Substitutions in an antibody Fv directed at MT0529

The target is the uncharacterized protein MT0529 from Mycobacterium tuberculosis.

Target sequence: MSRPQVELLTRAGCAICVRVAEQLAELSSELGFDMMTIDVDVAASTGNPGLRAEFGDRLPVVLLDGREHSYWEVDEHRLRADIARSTFGSPPDKRLP

Starting Fv, numbered sequentially along each chain: VH: QVQLQESGPGLVKPSETLSLTCTVSGFSVNNHPWHWVRQAPGKGLEWLGVIVGSPVTQYNTPFTSRLTISVDTSKNQFSLKLSSVTAADTAVYYCARSYKGAFDHWGQGTLVTVSS VL: EIVLTQSPDFQSVTPKEKVTITCRASQSVDDYLHWYQQKPDQSPKLLIKHTSELASGIPSRFSGSGSGTDFTLTINSLEAEDAATYYCQQYKDDPLTFGQGTKLEIK

Co-folded model of the target and the binder:
């Protein structure tokens, strides 16, 4: 399966955005997902205003494979579960034989 | 094993730009937050700023107009540029990695003297 | 900005004694308070993270306690190699700040 893609929607001068970026960067090495950040104001100024229009009043926003996963914080428990599910393609049966 | 090493000129003239590079080995600069911290001779530690990801930066308030932190993923390095330096910028400069807000790895430090 | 005030600034200590260093924050930092040891001409070294958790490779004679605004680093039975300057640090809020340092010397 392809690696899970995590995007962090951010804005300059946002201290909470920095904290969430720090947490995601630490988790990316542990959980094996790809991470990128998108500054919504830069995207808007280069002709791509949609992310700011939809998310700009509740940054930071965490997207997992293009879908909103959380905002203002990382939902770490749910992210771990969702990454584990995505990595296997299907959830493994956790029951022992 | 994670190792950090600062490099750059040890002497910088007033009004010029101080430029340092931290070379990271044993770990990817694309993971975890990376910081610059300085210590003036005989003084305490002062946080300058952080870079994370591709990239998000934050600078300590006194430095927001003069400081740029950047990353070069192809060389596994991150860098500091501090413009318009004065004698007050004379310090040992450290690069460091953080994990959950604590600095778990530090470079050895490099002294930069600002003098005519 | 959260100010961290350490006490004492300096202490001359005898080996085998118990040493206590305090750090007071100007506002709550929850448990996001960390301690570092810095020996002369060396980089800081992480001792205690998140108030009380020993960093990897740190001897058990070091311990940390506290919460909110009042924190303590304790060295139980000081050794000569513990002569250093000790710093507290917070990253609950921006900007990240350090205490002014506490220097321990051996008598």
């Amino acid at each position: 399966m392809s690696r899970p893609q995590v995007e962090l929607l951010t804005r300059a001068g946002c201290a909470i955005c920095v904290r969430v970026a720090e947490q995601l960067a630490e988790l990316s090495s542990e959980l094996g997902f790809d991470m990128m950040t998108i500054d919504v104001d830069v995207a808007a100024s280069t002709g791509n205003p949609g992310l700011r229009a939809e998310f700009g009043d509740r940054l930071p926003v965490v997207l997992l494979d293009g879908r909103e996963h959380s905002y203002w914080e990382v939902d770490e428990h749910r992210l771990r579960a969702d990454i584990a599910r995505s990595t296997f393609g299907s959830p493994p049966d956790k029951r022992l034989p | 094993q994670v190792q950090l090493q600062e490099s750059g000129p040890g002497l910088v003239k007033p009004s010029e730009t101080l430029s340092l590079t931290c070379t990271v080995s044993g770990f990817s600069v694309n993971n975890h937050p990376w910081h610059w911290v300085r210590q003036a001779p005989g003084k305490g530690l002062e946080w300058l700023g952080v870079i994370v990801g591709s990239p998000v930066t934050q600078y300590n308030t006194p430095f927001t107009s003069r400081l740029t932190i950047s990353v070069d993923t192809s060389k596994n390095q991150f860098s500091l540029k501090l413009s318009s330096v004065t004698a007050a910028d004379t310090a040992v400069y450290y690069c460091a990695r953080s994990y959950k807000g604590a600095f778990d790895h530090w470079g050895q430090g490099t002294l930069v003297t600002v003098s005519s | 900005e959260i100010v961290l005030t350490q006490s004492p600034d300096f202490q001359s200590v005898t080996p085998k004694e118990k040493v206590t260093i305090t750090c007071r924050a100007s506002q709550s930092v929850d448990d996001y308070l960390h301690w570092y040891q810095q020996k002369p001409d060396q980089s800081p070294k992480l001792l205690i993270k998140h108030t009380s958790e020993l960093a990897s490779g740190i001897p058990s004679r070091f311990s940390g306690s506290g919460s909110g605004t009042d924190f303590t680093l304790t060295i139980n039975s000081l050794e000569a190699e513990d002569a250093a300057t000790y710093y507290c640090q917070q990253y609950k809020d921006d900007p990240l700040t350090f205490g002014q340092g506490t220097k321990l010397e051996i008598k």

All structures and binding outcomes described here come from prediction, and none has been measured.

The first mutant carries light-chain D94P, replacing a CDR-L3 aspartate that forms a salt bridge with target R19. The modelled complex appears more stable than the starting one, and the mutant becomes the reference, the design against which the next is judged. The proline only grazes target A15 and R19, so the salt bridge seems dispensable, and the benefit may come from a stiffer loop.

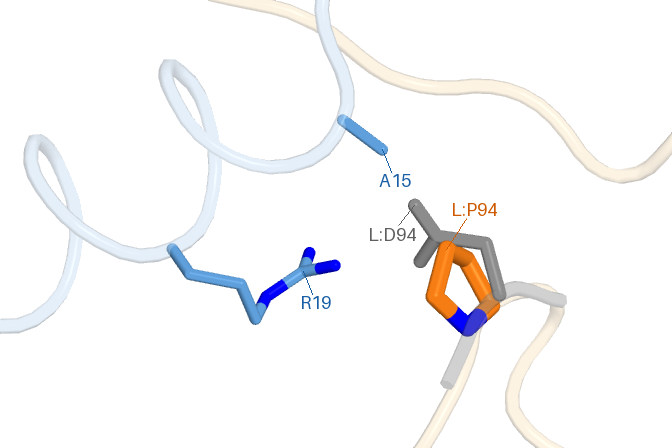
Light-chain D94P beside target A15 and R19, with the old side chain gray, the new one orange and target residues blue. Throughout, dashed lines are the polar contacts of just the one model drawn; the text counts only contacts that most of the models share.

Heavy-chain Q58M and S98R together replace a CDR-H2 glutamine that lies against target V18 and hydrogen-bonds to R19, and a CDR-H3 serine that brushes target E26. Predicted binding is severely impaired, and the reference stands. The mutant cannot be placed reliably on the target, and neither substitution can be blamed alone.

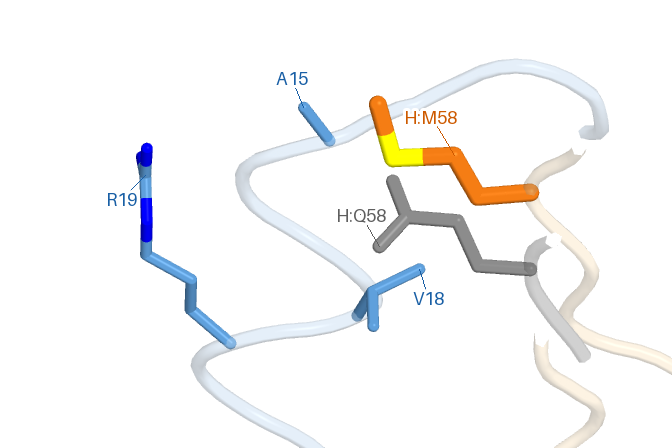
Heavy-chain Q58M with target A15, V18 and R19.

Heavy-chain K100Q alters a CDR-H3 lysine whose backbone hydrogen-bonds to target E26. Interaction is expected to be strongly disfavoured, and the lysine stays. The Fv adopts another pose, in which the glutamine bonds to the backbone of target V74 and E76 and rests against D75 and E76. The positive charge may have helped hold the loop at the acidic helix bearing target E22, E26 and E30.

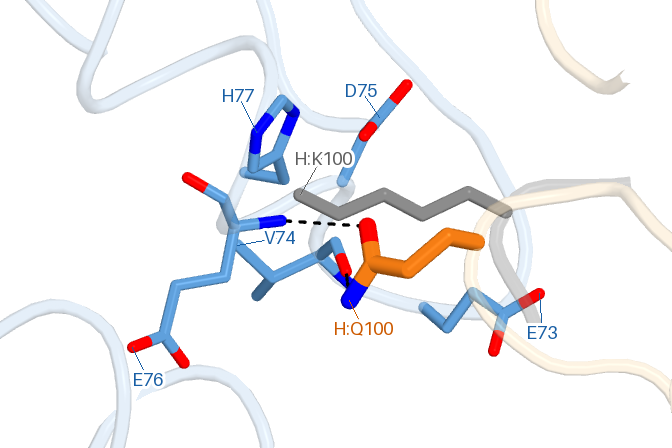
Heavy-chain K100Q with target E73 to H77, the earlier binder laid onto the new pose.

The next mutant pairs heavy-chain S54G and P55G in CDR-H2, where the serine backbone bonds to target T37 and the proline lightly touches it. The computed binding call is essentially no change, and the reference is kept. Heavy-chain G54 has no persistent contact and G55 grazes target T37, but the backbone of heavy-chain G53 now bonds to that threonine, and heavy-chain H32 bonds to target S29. These bonds plausibly compensate for the one lost.

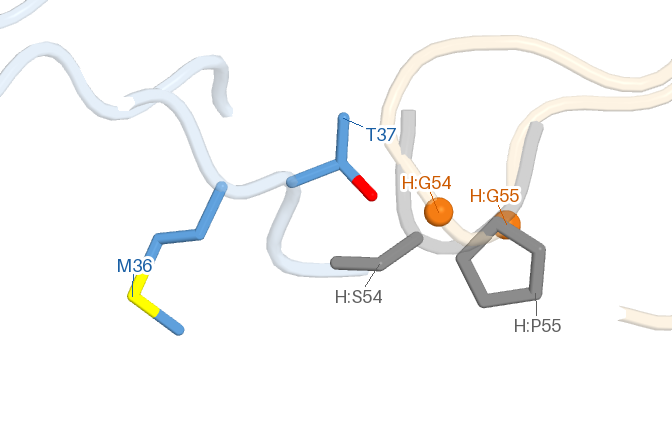
Heavy-chain S54G and P55G with target M36 and T37.

Heavy-chain H32G removes a CDR-H1 histidine that packs against target E26 and shares a backbone hydrogen bond with A25. The modelled complex appears less stable than the reference, which is retained. The glycine only skims both residues. Heavy-chain N31 loses its packing against target S29 and heavy-chain S54 its bond to target T37, although new contacts form with target S29, E30 and T37. In this background, glycine may loosen a loop that was seated on the helix.

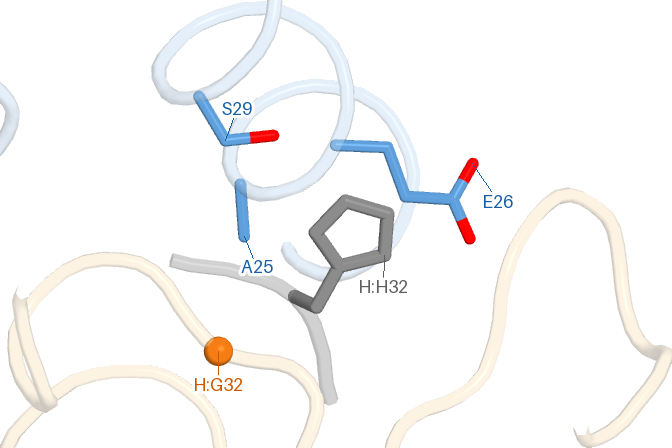
Heavy-chain H32G with target A25, E26 and S29.

Heavy-chain Q58R returns to the glutamine that contacts target V18 and R19. The binder is predicted to be greatly impaired, and the substitution is dropped. Arginine lies against target A15 and V18 but makes no hydrogen bond to R19. Its greater length, and a positive charge close to that target arginine, may both be unwelcome.

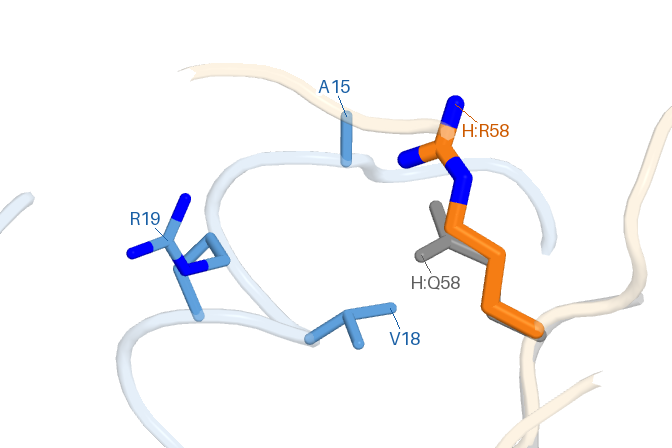
Heavy-chain Q58R with target A15, V18 and R19.

Heavy-chain Y99R replaces the CDR-H3 tyrosine that rests on target E26. Interaction is expected to be strongly disfavoured, so the tyrosine remains. The arginine scarcely reaches target E26 and E30, and the heavy-chain backbone bonds to target A25 and T37 disappear, though light-chain P94 gains packing against target R19. A complementary charge apparently cannot replace the packing of the aromatic ring.

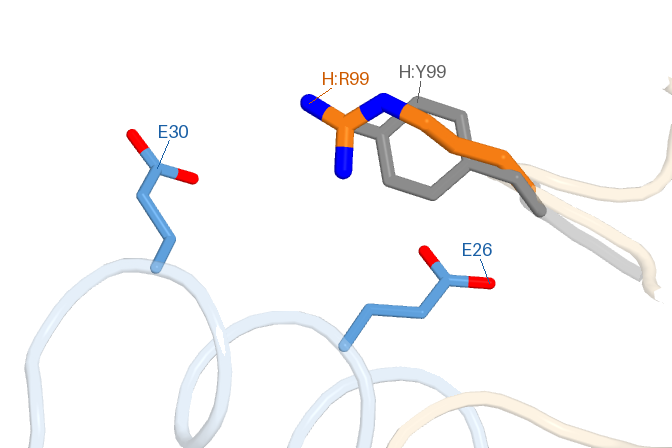
Heavy-chain Y99R with target E26 and E30.

Heavy-chain S98N and K100H change the residues flanking that tyrosine, one brushing target E26 and the other bonding to it through the backbone. The predicted call is a large loss, and neither is kept. In a different pose, the asparagine grazes target E73, while the histidine makes a backbone bond to E73 and packs against E76. The resemblance to heavy-chain K100Q suggests the missing lysine as a cause, though this pair does not isolate it.

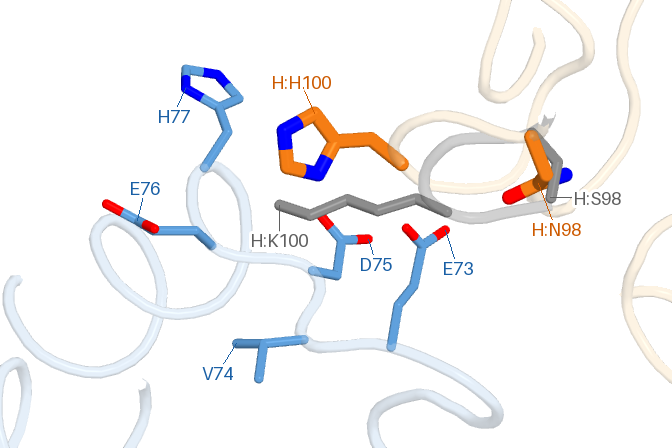
Heavy-chain S98N and K100H with target E73 to H77, the earlier binder laid onto the new pose.

Heavy-chain K100N places a short amide at the position bonded to target E26. The modelled complex appears far less stable, leaving the reference unchanged. The Fv again relocates, with the asparagine bonding to target E73 and D75. Any of these replacements could in principle supply the original backbone bond, so the lysine's charge or reach is probably what matters.

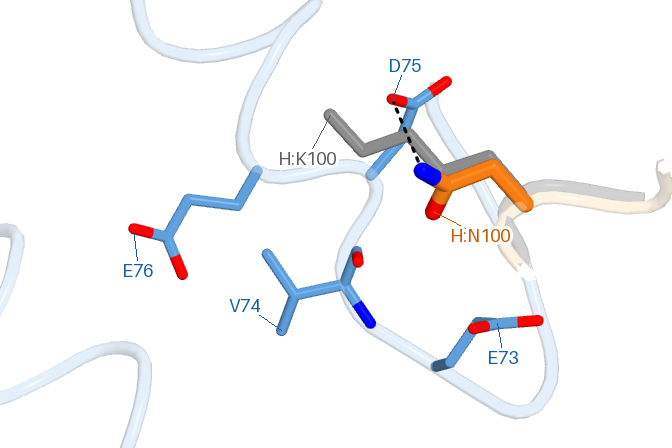
Heavy-chain K100N with target E73 to E76, the earlier binder laid onto the new pose.

Heavy-chain S98A and Y99R jointly alter the serine that brushes target E26 and the tyrosine packed against it. Computed binding is severely impaired, and the pair is set aside. No dependable pose emerges from which to read contacts, but the result agrees with that of heavy-chain Y99R alone, with no sign of rescue by alanine.

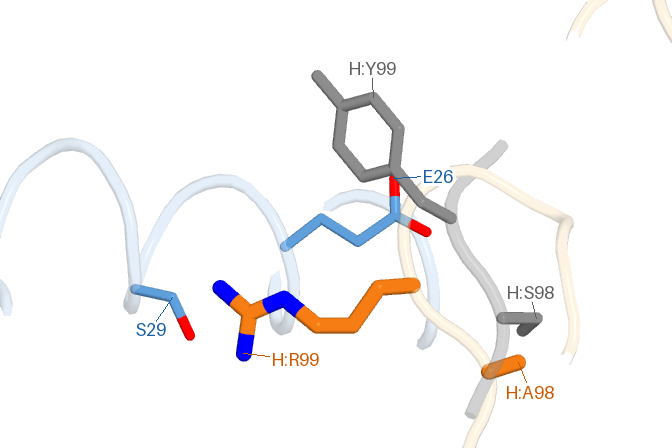
Heavy-chain S98A and Y99R with target E26 and S29.

Heavy-chain P33I replaces a CDR-H1 proline lying against target E22 and E26. Interaction is expected to be slightly favoured, and this mutant becomes the reference. Isoleucine keeps both contacts, while heavy-chain H32 loses its bond to target A25 and its packing against E26, and the heavy-chain S54 backbone bond to target T37 is absent from this model. The contacts do not explain the small gain.

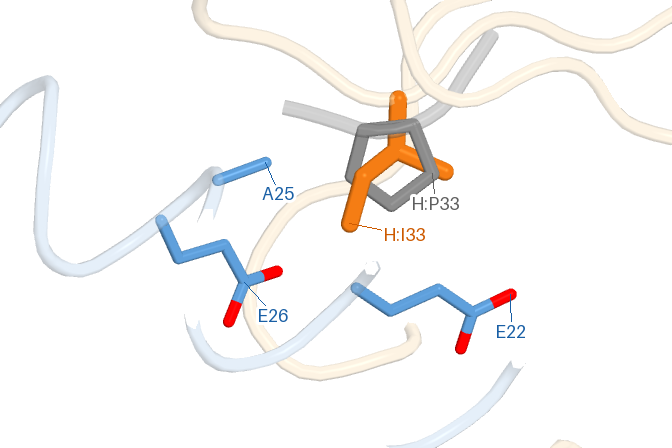
Heavy-chain P33I with target E22, A25 and E26.

Heavy-chain S54E changes a serine that, as the new reference is modelled for this comparison, packs against target M35 and M36 and bonds to T37 through both backbone and side chain. The computed call is a large loss, and the reference holds. The pose changes, leaving the glutamate in faint contact with target G13, C14 and A15. With the surrounding loops as they are, a longer, charged residue may fit poorly against the target strand.

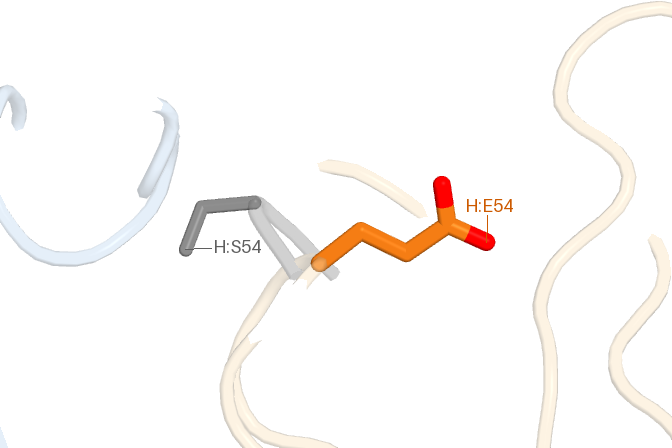
Heavy-chain S54E, with the earlier binder laid onto the new pose.

Heavy-chain Q58F replaces the glutamine, which now contacts only target V18. The predicted complex appears far less stable, and glutamine is retained. Phenylalanine packs against target A15 and V18, and heavy-chain S54 bonds to target M35 and T37, so the contacts offer no clear explanation. As with arginine, the site may tolerate extra bulk poorly.

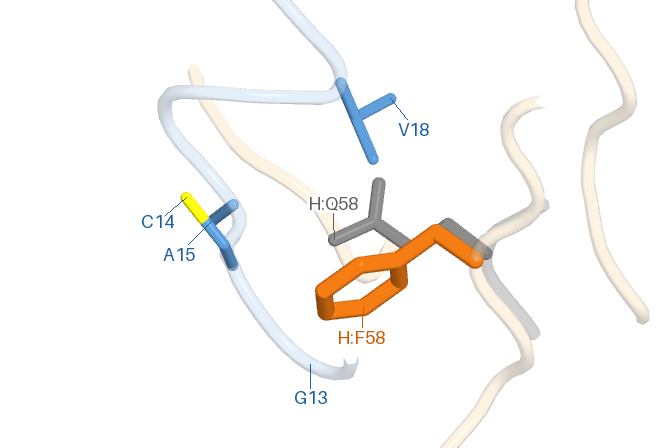
Heavy-chain Q58F with target G13, C14, A15 and V18.

Heavy-chain H32G and S54E are next combined. The histidine now only grazes target A25 and S29, while the serine lies along target M35 to T37. Predicted binding is improved, and the double mutant becomes the reference. The glycine skims target A25, and the glutamate backbone bonds to target T37. Heavy-chain N31 gains a bond to the target M35 backbone, and heavy-chain I33 and P55 gain packing against target A25 and T10, respectively, while heavy-chain V56 and Q58 lose theirs against target T37 and V18. Each substitution was unfavourable alone, although H32G was tried before P33I. Removing the histidine may let the loops settle in a way that accommodates the glutamate.

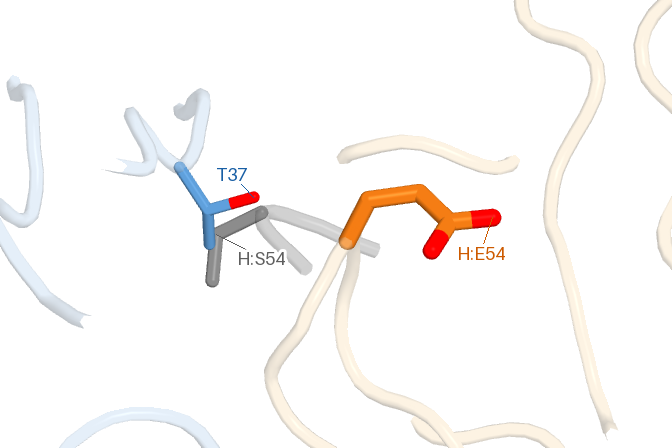
Heavy-chain S54E with target T37, the earlier binder laid onto the new pose.

Heavy-chain P55V alters a proline now nestled against target T10, R11, A12 and D39. Interaction is expected to be strongly disfavoured, and the proline stays. Valine meets target R11, G13 and C14 in a different pose. The ring seems to matter once it is closely packed, which would explain why glycine was tolerated in an earlier pair, when contact was marginal.

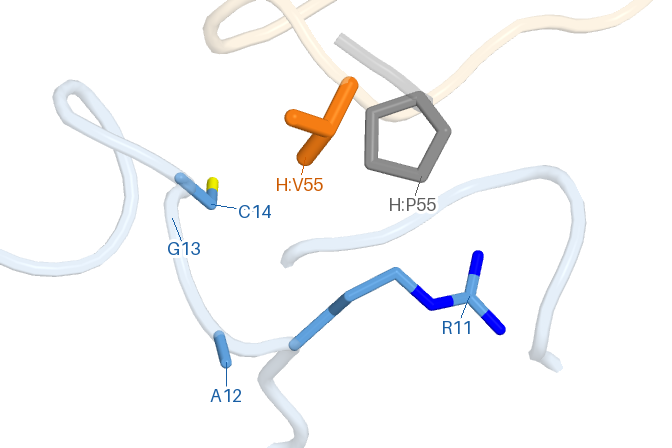
Heavy-chain P55V with target R11 to C14, the earlier binder laid onto the new pose.

Light-chain P95L replaces a CDR-L3 proline with no lasting target contact. The predicted call is a slight gain, and the mutant becomes the reference. Leucine makes no lasting contact either, but light-chain Y91 gains packing and a backbone hydrogen bond with target R19. The effect is probably indirect, through the shape of the loop.

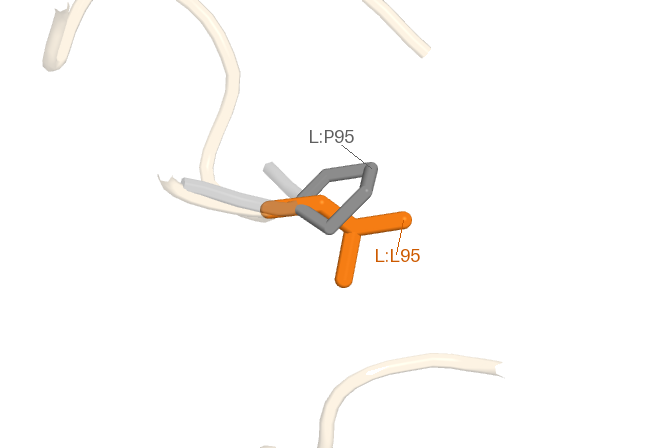
The light-chain P95L substitution in close-up.

Heavy-chain N31L replaces a CDR-H1 asparagine that rests on target S28 and bonds to the M35 backbone. The modelled complex appears less stable than the reference, and asparagine is kept. Leucine packs against target D34 and M35, and heavy-chain V52 loses its packing against target E22. Added contacts elsewhere with target V18 and R19 apparently do not offset a hydrogen bond that the leucine side chain cannot make.

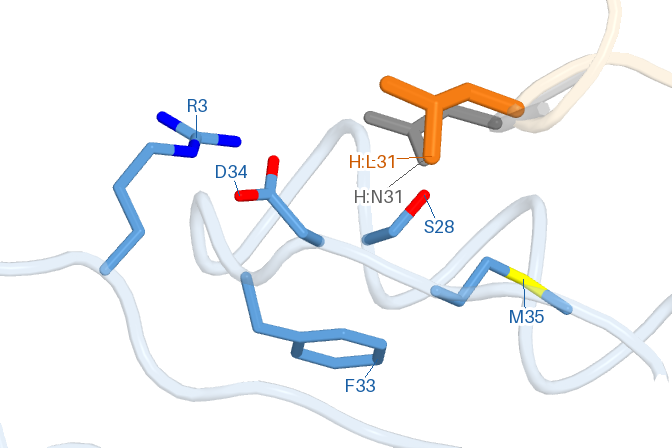
Heavy-chain N31L with target R3, S28, F33, D34 and M35.

The best design of the series carries heavy-chain H32G, P33I and S54E with light-chain D94P and P95L. It is predicted to bind far better than the starting Fv, and its interface is modelled with confidence.

Its sequence: VH: QVQLQESGPGLVKPSETLSLTCTVSGFSVNNGIWHWVRQAPGKGLEWLGVIVGEPVTQYNTPFTSRLTISVDTSKNQFSLKLSSVTAADTAVYYCARSYKGAFDHWGQGTLVTVSS VL: EIVLTQSPDFQSVTPKEKVTITCRASQSVDDYLHWYQQKPDQSPKLLIKHTSELASGIPSRFSGSGSGTDFTLTINSLEAEDAATYYCQQYKDPLLTFGQGTKLEIK

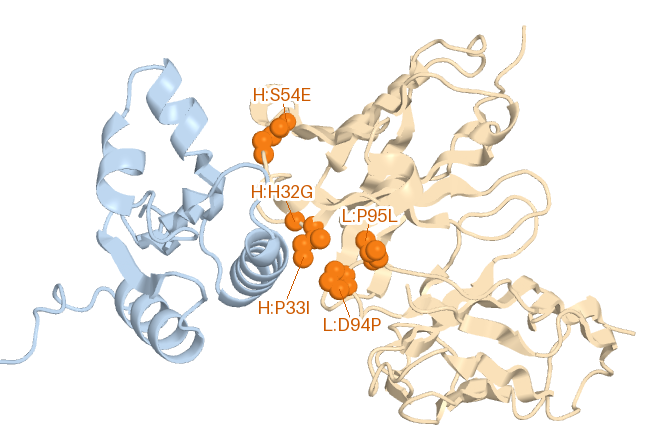
The whole final complex, with the target pale blue, the binder pale orange and side chains that differ from the start as orange spheres.

The predictions favour a binder that covers the target helix from C17 to E30 and reaches the neighbouring strands. At target E26 they favour an aromatic heavy-chain Y99 and a long, positive heavy-chain K100, with isoleucine slightly preferred to proline at heavy-chain position 33. Nonpolar heavy-chain F27, V52 and V56 cover more of the helix, while light-chain Y91 packs against and hydrogen-bonds to target R19 and E22, in a loop that fares better with proline at 94 and slightly better with leucine at 95. Along the strands, the preferred arrangement has the heavy-chain N31 amide bonded to target M35, the heavy-chain E54 backbone bonded to target T37, and the heavy-chain P55 ring seated on target T10 to A12 and D39.

In the heavy chain, the predictions argue against replacing K100 with a neutral residue, exchanging Y99 for arginine, enlarging Q58, giving N31 a nonpolar side chain or disturbing P55 once it is packed. They favour glutamate at heavy-chain position 54 only alongside glycine at 32, so these two substitutions are best treated as a pair.